# Shaping a helical minibinder against a helix-turn-helix protein

The target is a helix-turn-helix protein from Alphaproteobacteria.

Target sequence: MKTTTGSDDDFETMTPERFRLWRKALGLKQKDAADRLGLKKRMIQYYEKGDRDGRPVEIPKSVRLACFAISSGIDDFNGTGTVVAGAPGQPAPADREPETAGHD

Starting binder sequence: SLSPVERAQLRARLRGLRRAVRNQHKYLRKLRRKQRKARGASKEDREEIRLVIETAEEILAYYQSMIAEVEEALRAN

Predicted starting complex, target first:
């Protein structure tokens, strides 16, 4: 009766399956997701498996919030209330202030 | 009102969001074709593709919502 885990109300924290869905929904390979999150690729693999060496791996709250930020078009944040458009782990993209050529 | 710097930052964000929308649309088209081709695949594979598409559509809608907010901020100045 009162012996349940009790730590989570109705909120289901991000599962390994939902983490994989998030990545695939953005069209990201595991390496791309690692670069976008500022993590090692191996950490993405652990989160998607939910297990490391037979021990459960939970996705940290900081990572879950970062996934949401990326899904919202936010690539970085400098602490001032202004967000930076541009992926932190990607090659210097042409999509910062300098415009691409006027050709699509 | 917005300073010239703040306006430039909002315009840069708007460009990034519009690019993200275009990319997501292209990816969704690819996913939907994959879904059609997977009609003979396992029930598990078809369900995964369905969930990926649904999630990708939710992300697209959020990008579009953010575009509307940025456009309003630029116009309201």
């Amino acid at each position: 009766m009162k012996t349940t885990t009790g730590s989570d109300d109705d909120f289901e924290t991000m599962t390994p399956e939902r983490f994989r869905l998030w990545r695939k929904a953005l069209g990201l390979k595991q390496k791309d997701a690692a670069d976008r999150l500022g993590l090692k690729k191996r950490m993405i693999q652990y989160y998607e498996k939910g297990d490391r060496d037979g021990r459960p791996v939970e996705i940290p709250k900081s990572v879950r919030l970062a996934c949401f930020a990326i899904s919202s078009g936010i690539d970085d944040f400098n602490g001032t209330g202004t967000v930076v458009a541009g992926a932190p782990g990607q090659p210097a993209p042409a999509d910062r202030e300098p415009e691409t050529a006027g050709h699509d | 009102s917005l300073s010239p710097v703040e306006r430039a930052q909002l315009r840069a964000r708007l460009r990034g969001l519009r690019r993200a929308v275009r990319n997501q649309h292209k990816y969704l088209r690819k996913l939907r074709r994959k879904q059609r081709k997977a009609r003979g695949a396992s029930k598990e594979d078809r369900e995964e593709i369905r969930l990926v598409i649904e999630t990708a559509e939710e992300i697209l809608a959020y990008y579009q919502s953010m575009i509307a907010e940025v456009e309003e901020a630029l116009r309201a100045n």

The site joins two parts of the target. One helix offers nonpolar L21, A25 and L26 beside positively charged R20 and K24. Another carries F68, S71 and S72 and leads into a loop with I74. The binder's helix 2 spans both parts, while its helix 1 adds backbone hydrogen bonds and reaches the loop.

All structures and outcomes here come from computation, and none from an experiment. Each variant is compared with its parent, the best design so far.

## 1. R13F and V52W

Q: What follows from R13F in helix 1 and V52W in helix 2?

A: Predicted affinity falls sharply. In the parent, R13 rests against the target's I74, and V52 against its K24. The variant has no reliable bound arrangement. The rings may be too bulky, but neither change is isolated.

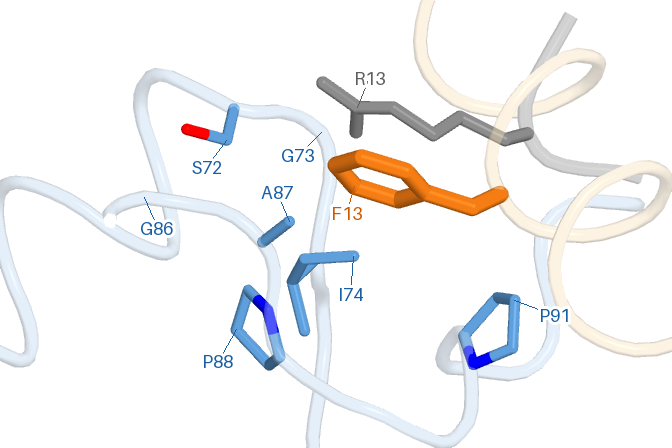
R13F near target S72, G73 and I74, with the old side chain gray, the new one orange and target residues blue. These views use one predicted model apiece and draw its polar contacts as dashes; the text counts only contacts that most of the models share.

## 2. E48D

Q: How does E48D, which shortens an acid in helix 2, fare?

A: It ranks higher and becomes the parent. E48 forms salt bridges with the target's R20 and K24, whereas D48 has no lasting partner here. The binder shifts, bringing its E69 against target G86 and its Y27 away from target A25. These contacts do not readily explain the gain.

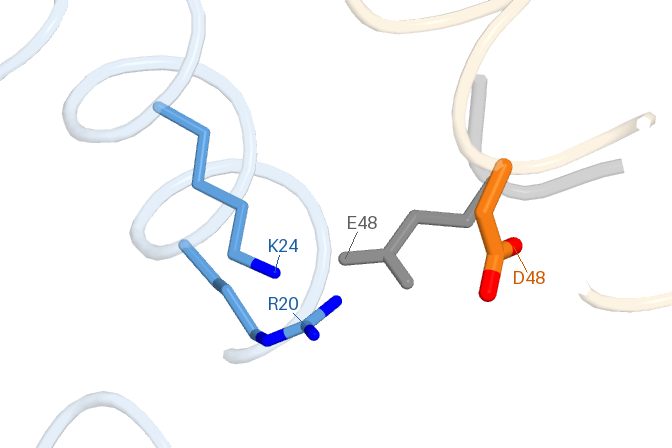
E48D beside target R20 and K24.

## 3. V52F and M66Y

Q: What do two aromatic changes in helix 2, V52F and M66Y, do?

A: The modelled interaction gets much weaker. The parent sets V52 against target K24, and M66 against target S72 and G86; the variant cannot be placed with confidence. Rigid rings may fit poorly where a small or flexible side chain sits.

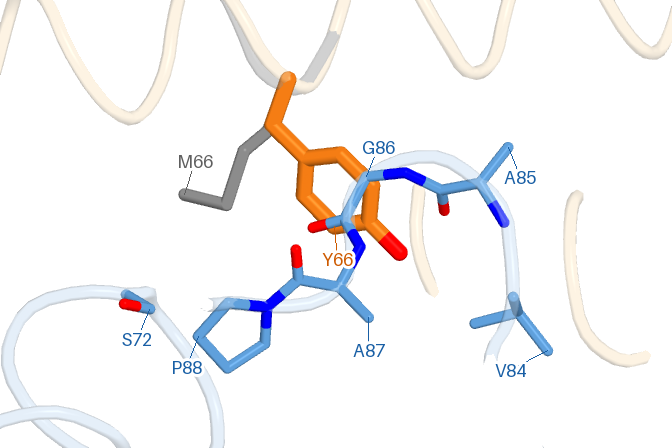
M66Y laid onto the parent's pose, near target S72 and G86.

## 4. Q24N and Y63N

Q: What happens when each helix gains an asparagine, through Q24N and Y63N?

A: Predicted affinity rises greatly, and both changes carry forward. Y63 leans on target S71 and S72, while N63 keeps the S72 contact and hydrogen-bonds to the S71 backbone. N24 gives up Q24's bond to the target's A25 backbone and only grazes its L26.

As the binder moves, its R13 gains a hydrogen bond to target S72, though its Y27, I59 and E69 lose contacts. Smaller side chains may allow better seating, but the credit belongs to the pair.

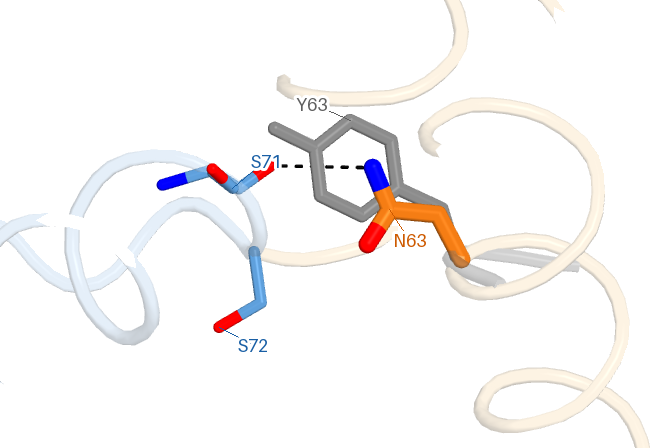
Y63N beside target S71 and S72, with the old binder laid onto the new pose.

## 5. R13K and K30G

Q: How do R13K and K30G, both in helix 1, affect the design?

A: It ranks about the same, so the parent stays. R13 hydrogen-bonds to target S72 and touches I74, while K13 holds neither in the shifted pose. Position 30 has no stable contact either way. The arginine's bonds appear dispensable.

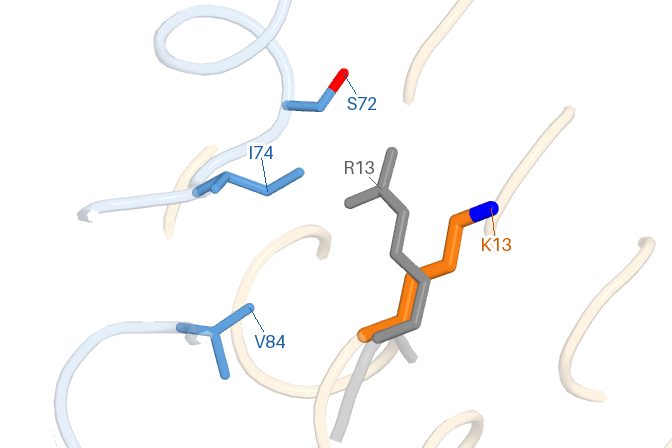
R13K near target S72, I74 and V84.

## 6. E58G

Q: What comes of removing a helix 2 side chain with E58G?

A: The predicted effect is neutral, and E58 is kept. Neither residue steadily engages the target in this pose, which may explain why even glycine, usually unfavorable in helices, is tolerated.

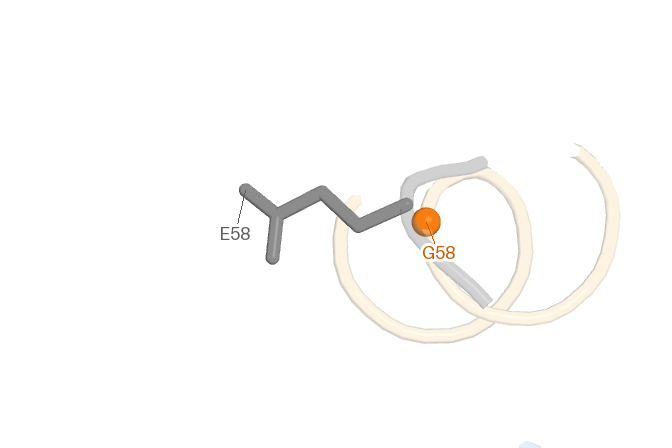
E58G, with no target residue close enough to draw.

## 7. D48E

Q: What if D48E restores the longer acid in helix 2?

A: Predicted affinity hardly moves, and D48 stays. By now D48 forms a salt bridge with target R20. E48 reaches target K24 too, but binder R13 loses a hydrogen bond to target S72. Aspartate's earlier advantage seems to depend on the surrounding design.

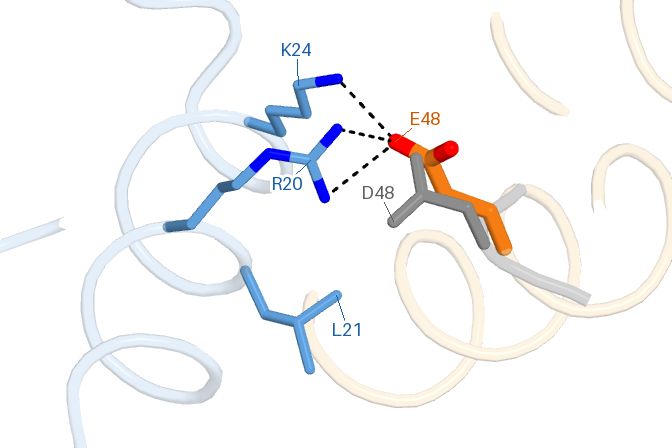
D48E beside target R20, L21 and K24.

## 8. Q9V and T55S

Q: Where do Q9V in helix 1 and T55S in helix 2 leave the binder?

A: It is less likely to bind, by the model. Q9 lies against target G81, which V9 only brushes. T55 covers target L21 and A25, while serine, a methyl group smaller, keeps only L21. Either loss of packing could be responsible.

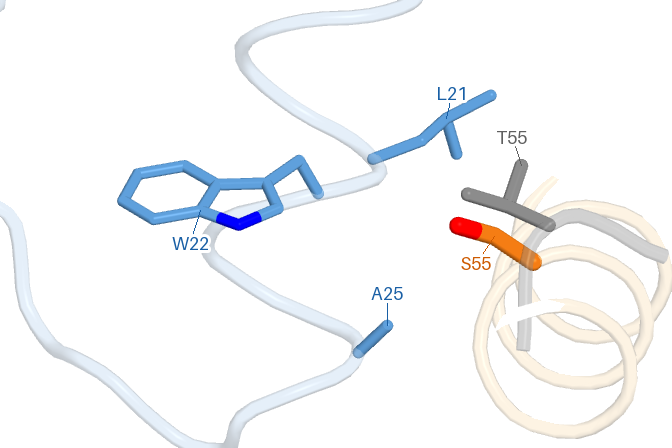
T55S near target L21, W22 and A25.

## 9. N24W and T55F

Q: What is the effect of N24W in helix 1 with T55F in helix 2?

A: The variant ranks far lower. The parent's N24 skims target L26, and its T55 fits against target L21 and A25. With both enlarged, no dependable complex emerges, suggesting too little room for one or both rings.

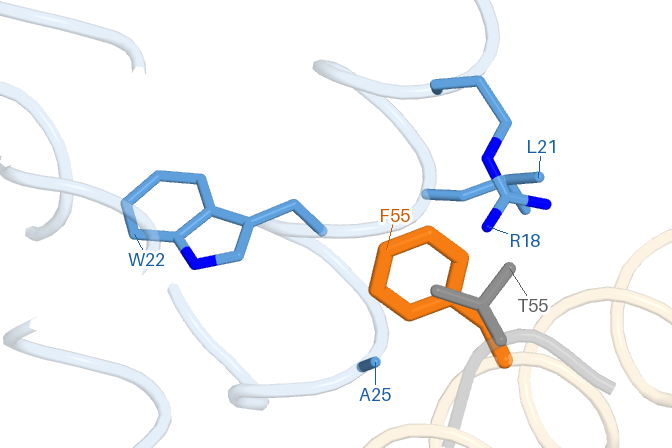
T55F near target R18, L21, W22 and A25.

## 10. G16Y and R19H

Q: How does helix 1 take G16Y and R19H?

A: The modelled interaction is about as strong, and neither change is kept. G16 has only glancing contacts, whereas Y16 spreads over target S72, G73, I74 and V84. Position 19 trades target G86 for V84. The binder shifts and its R13 loses its bonds to target S72, perhaps offsetting the added packing.

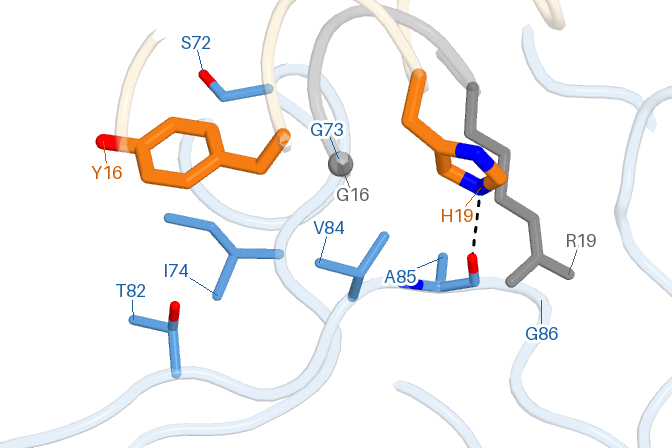
G16Y and R19H near target S72, G73, I74, V84 and G86.

## 11. G16N and V52W

Q: What results when G16N in helix 1 accompanies V52W in helix 2?

A: The predicted effect is strongly negative. The parent's G16 lightly meets target S72, G73 and A85, and its V52 presses on target K24; the variant finds no convincing placement. Since position 16 has accepted tyrosine, crowding at 52 is the likelier cause.

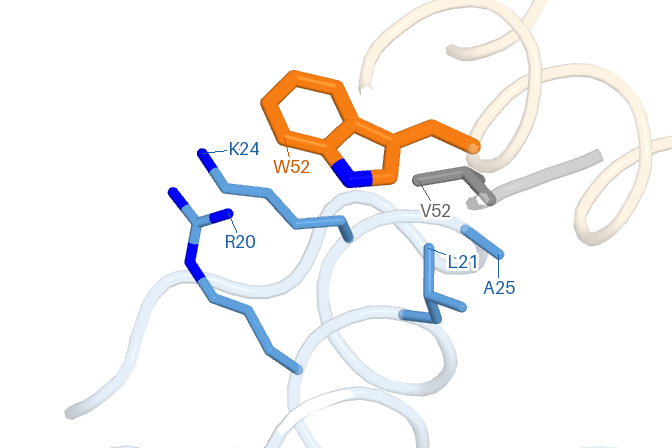
V52W near target R20, L21, K24 and A25.

## 12. L51V and I59F

Q: How do the nonpolar swaps L51V and I59F in helix 2 turn out?

A: Predicted affinity falls steeply. Position 51 still touches target L21. F59 keeps I59's contacts with target L26 and S71 and adds M1, W22 and A25, but binder D48 loses its salt bridge to target R20. The ring may disturb the fit despite touching more of the target.

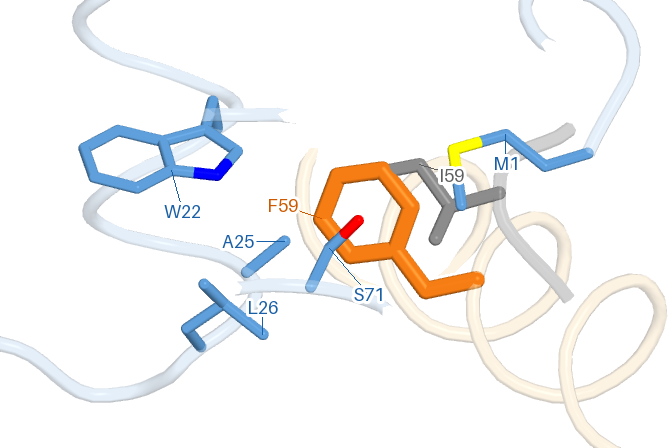
I59F among target M1, W22, A25, L26 and S71.

## 13. V52K and A56G

Q: What about V52K and A56G, a turn apart in helix 2?

A: By the model, the variant is far less likely to bind. The parent's V52 and A56 sit against target K24 and A25 respectively, and the variant has no trustworthy pose. Lysine may repel target K24, while glycine removes a packing methyl group and may loosen the helix.

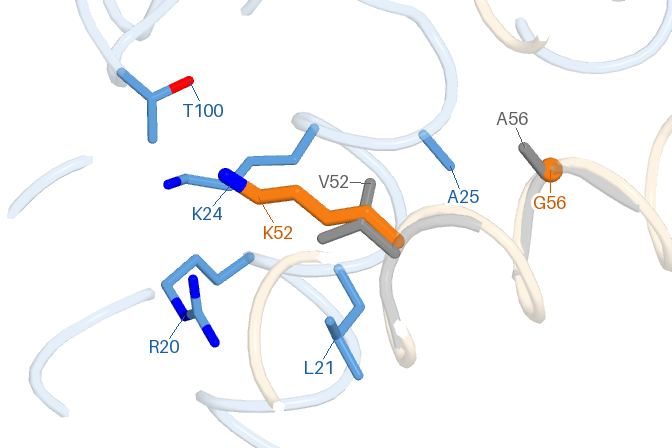
V52K and A56G laid onto the parent's pose, near target R20, L21, K24 and A25.

## 14. G16Q and T55L

Q: What do G16Q in helix 1 and T55L in helix 2 bring?

A: The ranking is essentially unchanged, and the parent stays. Q16, like glycine, only brushes the target. L55 adds target W22 to threonine's L21 and A25 contacts, and a shift brings binder V52 onto target A25. Leucine seems to fit without a net benefit.

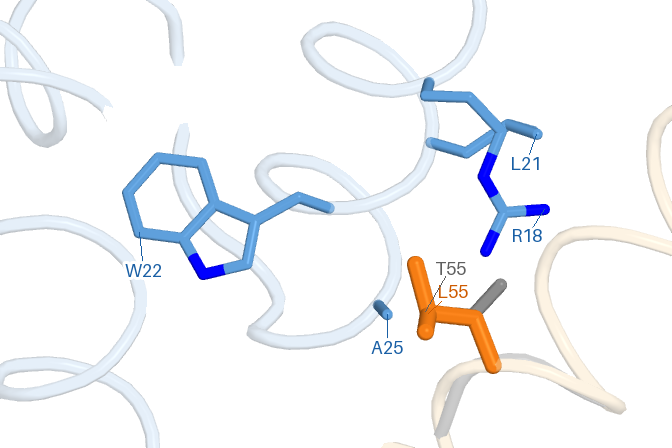
T55L near target L21, W22 and A25, with the old binder laid onto the new pose.

## 15. L51H

Q: How does a more polar residue in helix 2, through L51H, compare?

A: Predicted affinity holds level, and L51 is retained. Both side chains lie against target L21. This tolerance hints that I59F drives the loss in variant 12, though L51V is not tested alone.

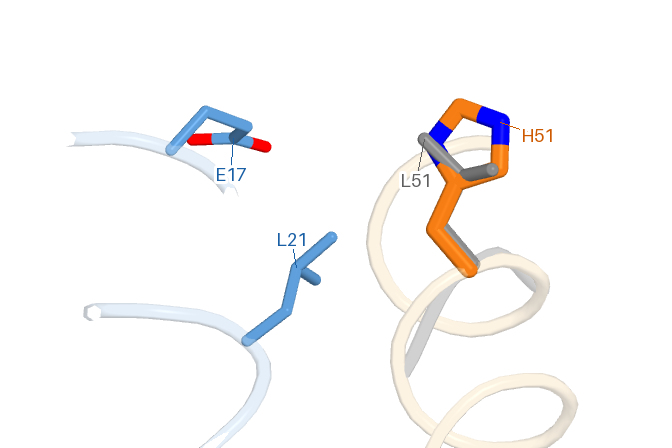
L51H beside target E17 and L21.

## 16. A20K

Q: What happens when A20K puts a long, charged side chain in helix 1?

A: The modelled interaction gets weaker. A20 nestles against target S72. K20 instead touches target S71 and G73 and hydrogen-bonds to the I70 backbone, but comes close to target R36. Repulsion between these positive charges may outweigh the new contacts, including those the shifted binder makes through its E6, L10 and Y62.

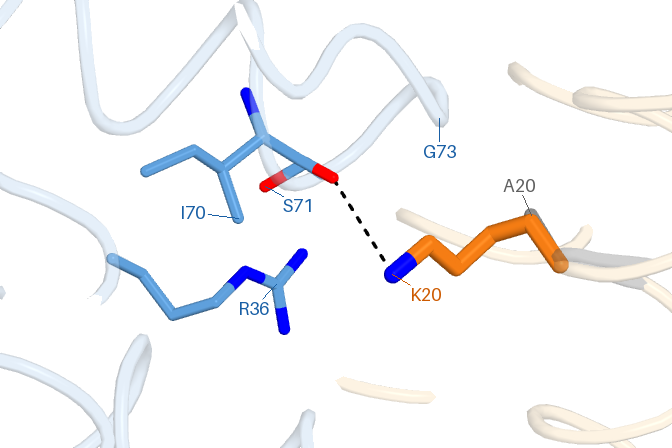
A20K near target R36, I70, S71 and G73, with the old binder laid onto the new pose.

## 17. Y27V and Y62M

Q: What comes of replacing a tyrosine in each helix, with Y27V and Y62M?

A: The predicted effect is positive, and this variant becomes the parent. V27 keeps the tyrosine's contact with target G27 but leaves L26, while M62 takes over the contact with target F68. The binder resettles, its N23 hydrogen-bonding to the target's L26 backbone and its E58 forming a salt bridge with target R18. Reduced bulk at either position may permit this fit.

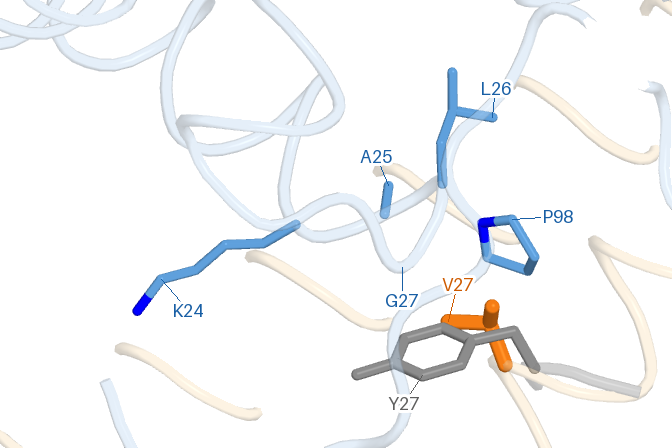
Y27V near target K24, A25, L26 and G27.

## 18. R15P and M66Q

Q: How do R15P in helix 1 and M66Q in helix 2 play out?

A: The variant ranks about level and is not kept. Position 15 has no persistent target contact, and proline shows no clear cost despite its tendency to break helices. Q66 exchanges packing against target F68 and S72 for a hydrogen bond to S72, while binder R13 loses one there, so the effects may balance.

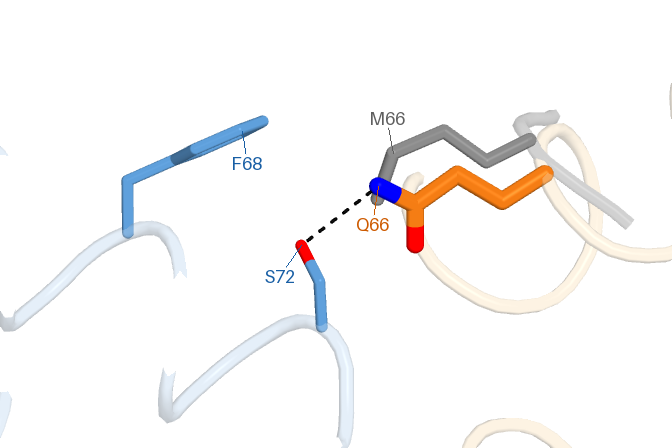
M66Q beside target F68 and S72.

## What this target wants

The best design is variant 17, which carries Q24N, Y27V, E48D, Y62M and Y63N. It ranks far higher than the start, with a confidently predicted interface.

Final binder sequence: SLSPVERAQLRARLRGLRRAVRNNHKVLRKLRRKQRKARGASKEDREDIRLVIETAEEILAMNQSMIAEVEEALRAN

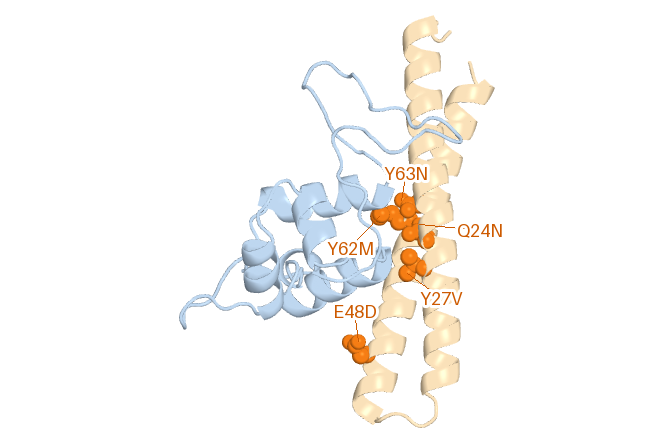
The final complex, with the target pale blue, the binder pale orange and side chains that differ from the start as orange spheres.

The predictions favor a core of modest, mostly nonpolar side chains on helix 2: V52, T55, A56 and I59 against the target's L21, K24, A25 and L26. Binder acids D48 and E58 flank this core and meet the target's R20, K24 and R18, though neither is shown to be essential. Farther along, the binder's flexible M62 and M66 cover target F68, and its small, polar N63 bonds to the target's S71 backbone.

On helix 1, the favored design has compact A20, N24 and V27, with N23 reaching the target's backbone. Binder positions 13, 16, 19 and 51 appear more forgiving.

The predictions argue against lysine at binder position 20 and, most consistently, against an aromatic ring or positive charge at 52. Rings at 24, 55, 59 and 66, serine at 55 and glycine at 56 are also suspect. Apart from A20K, these warnings all rest on paired changes. Overall, the model favors a close fit of modest side chains over added bulk in the core.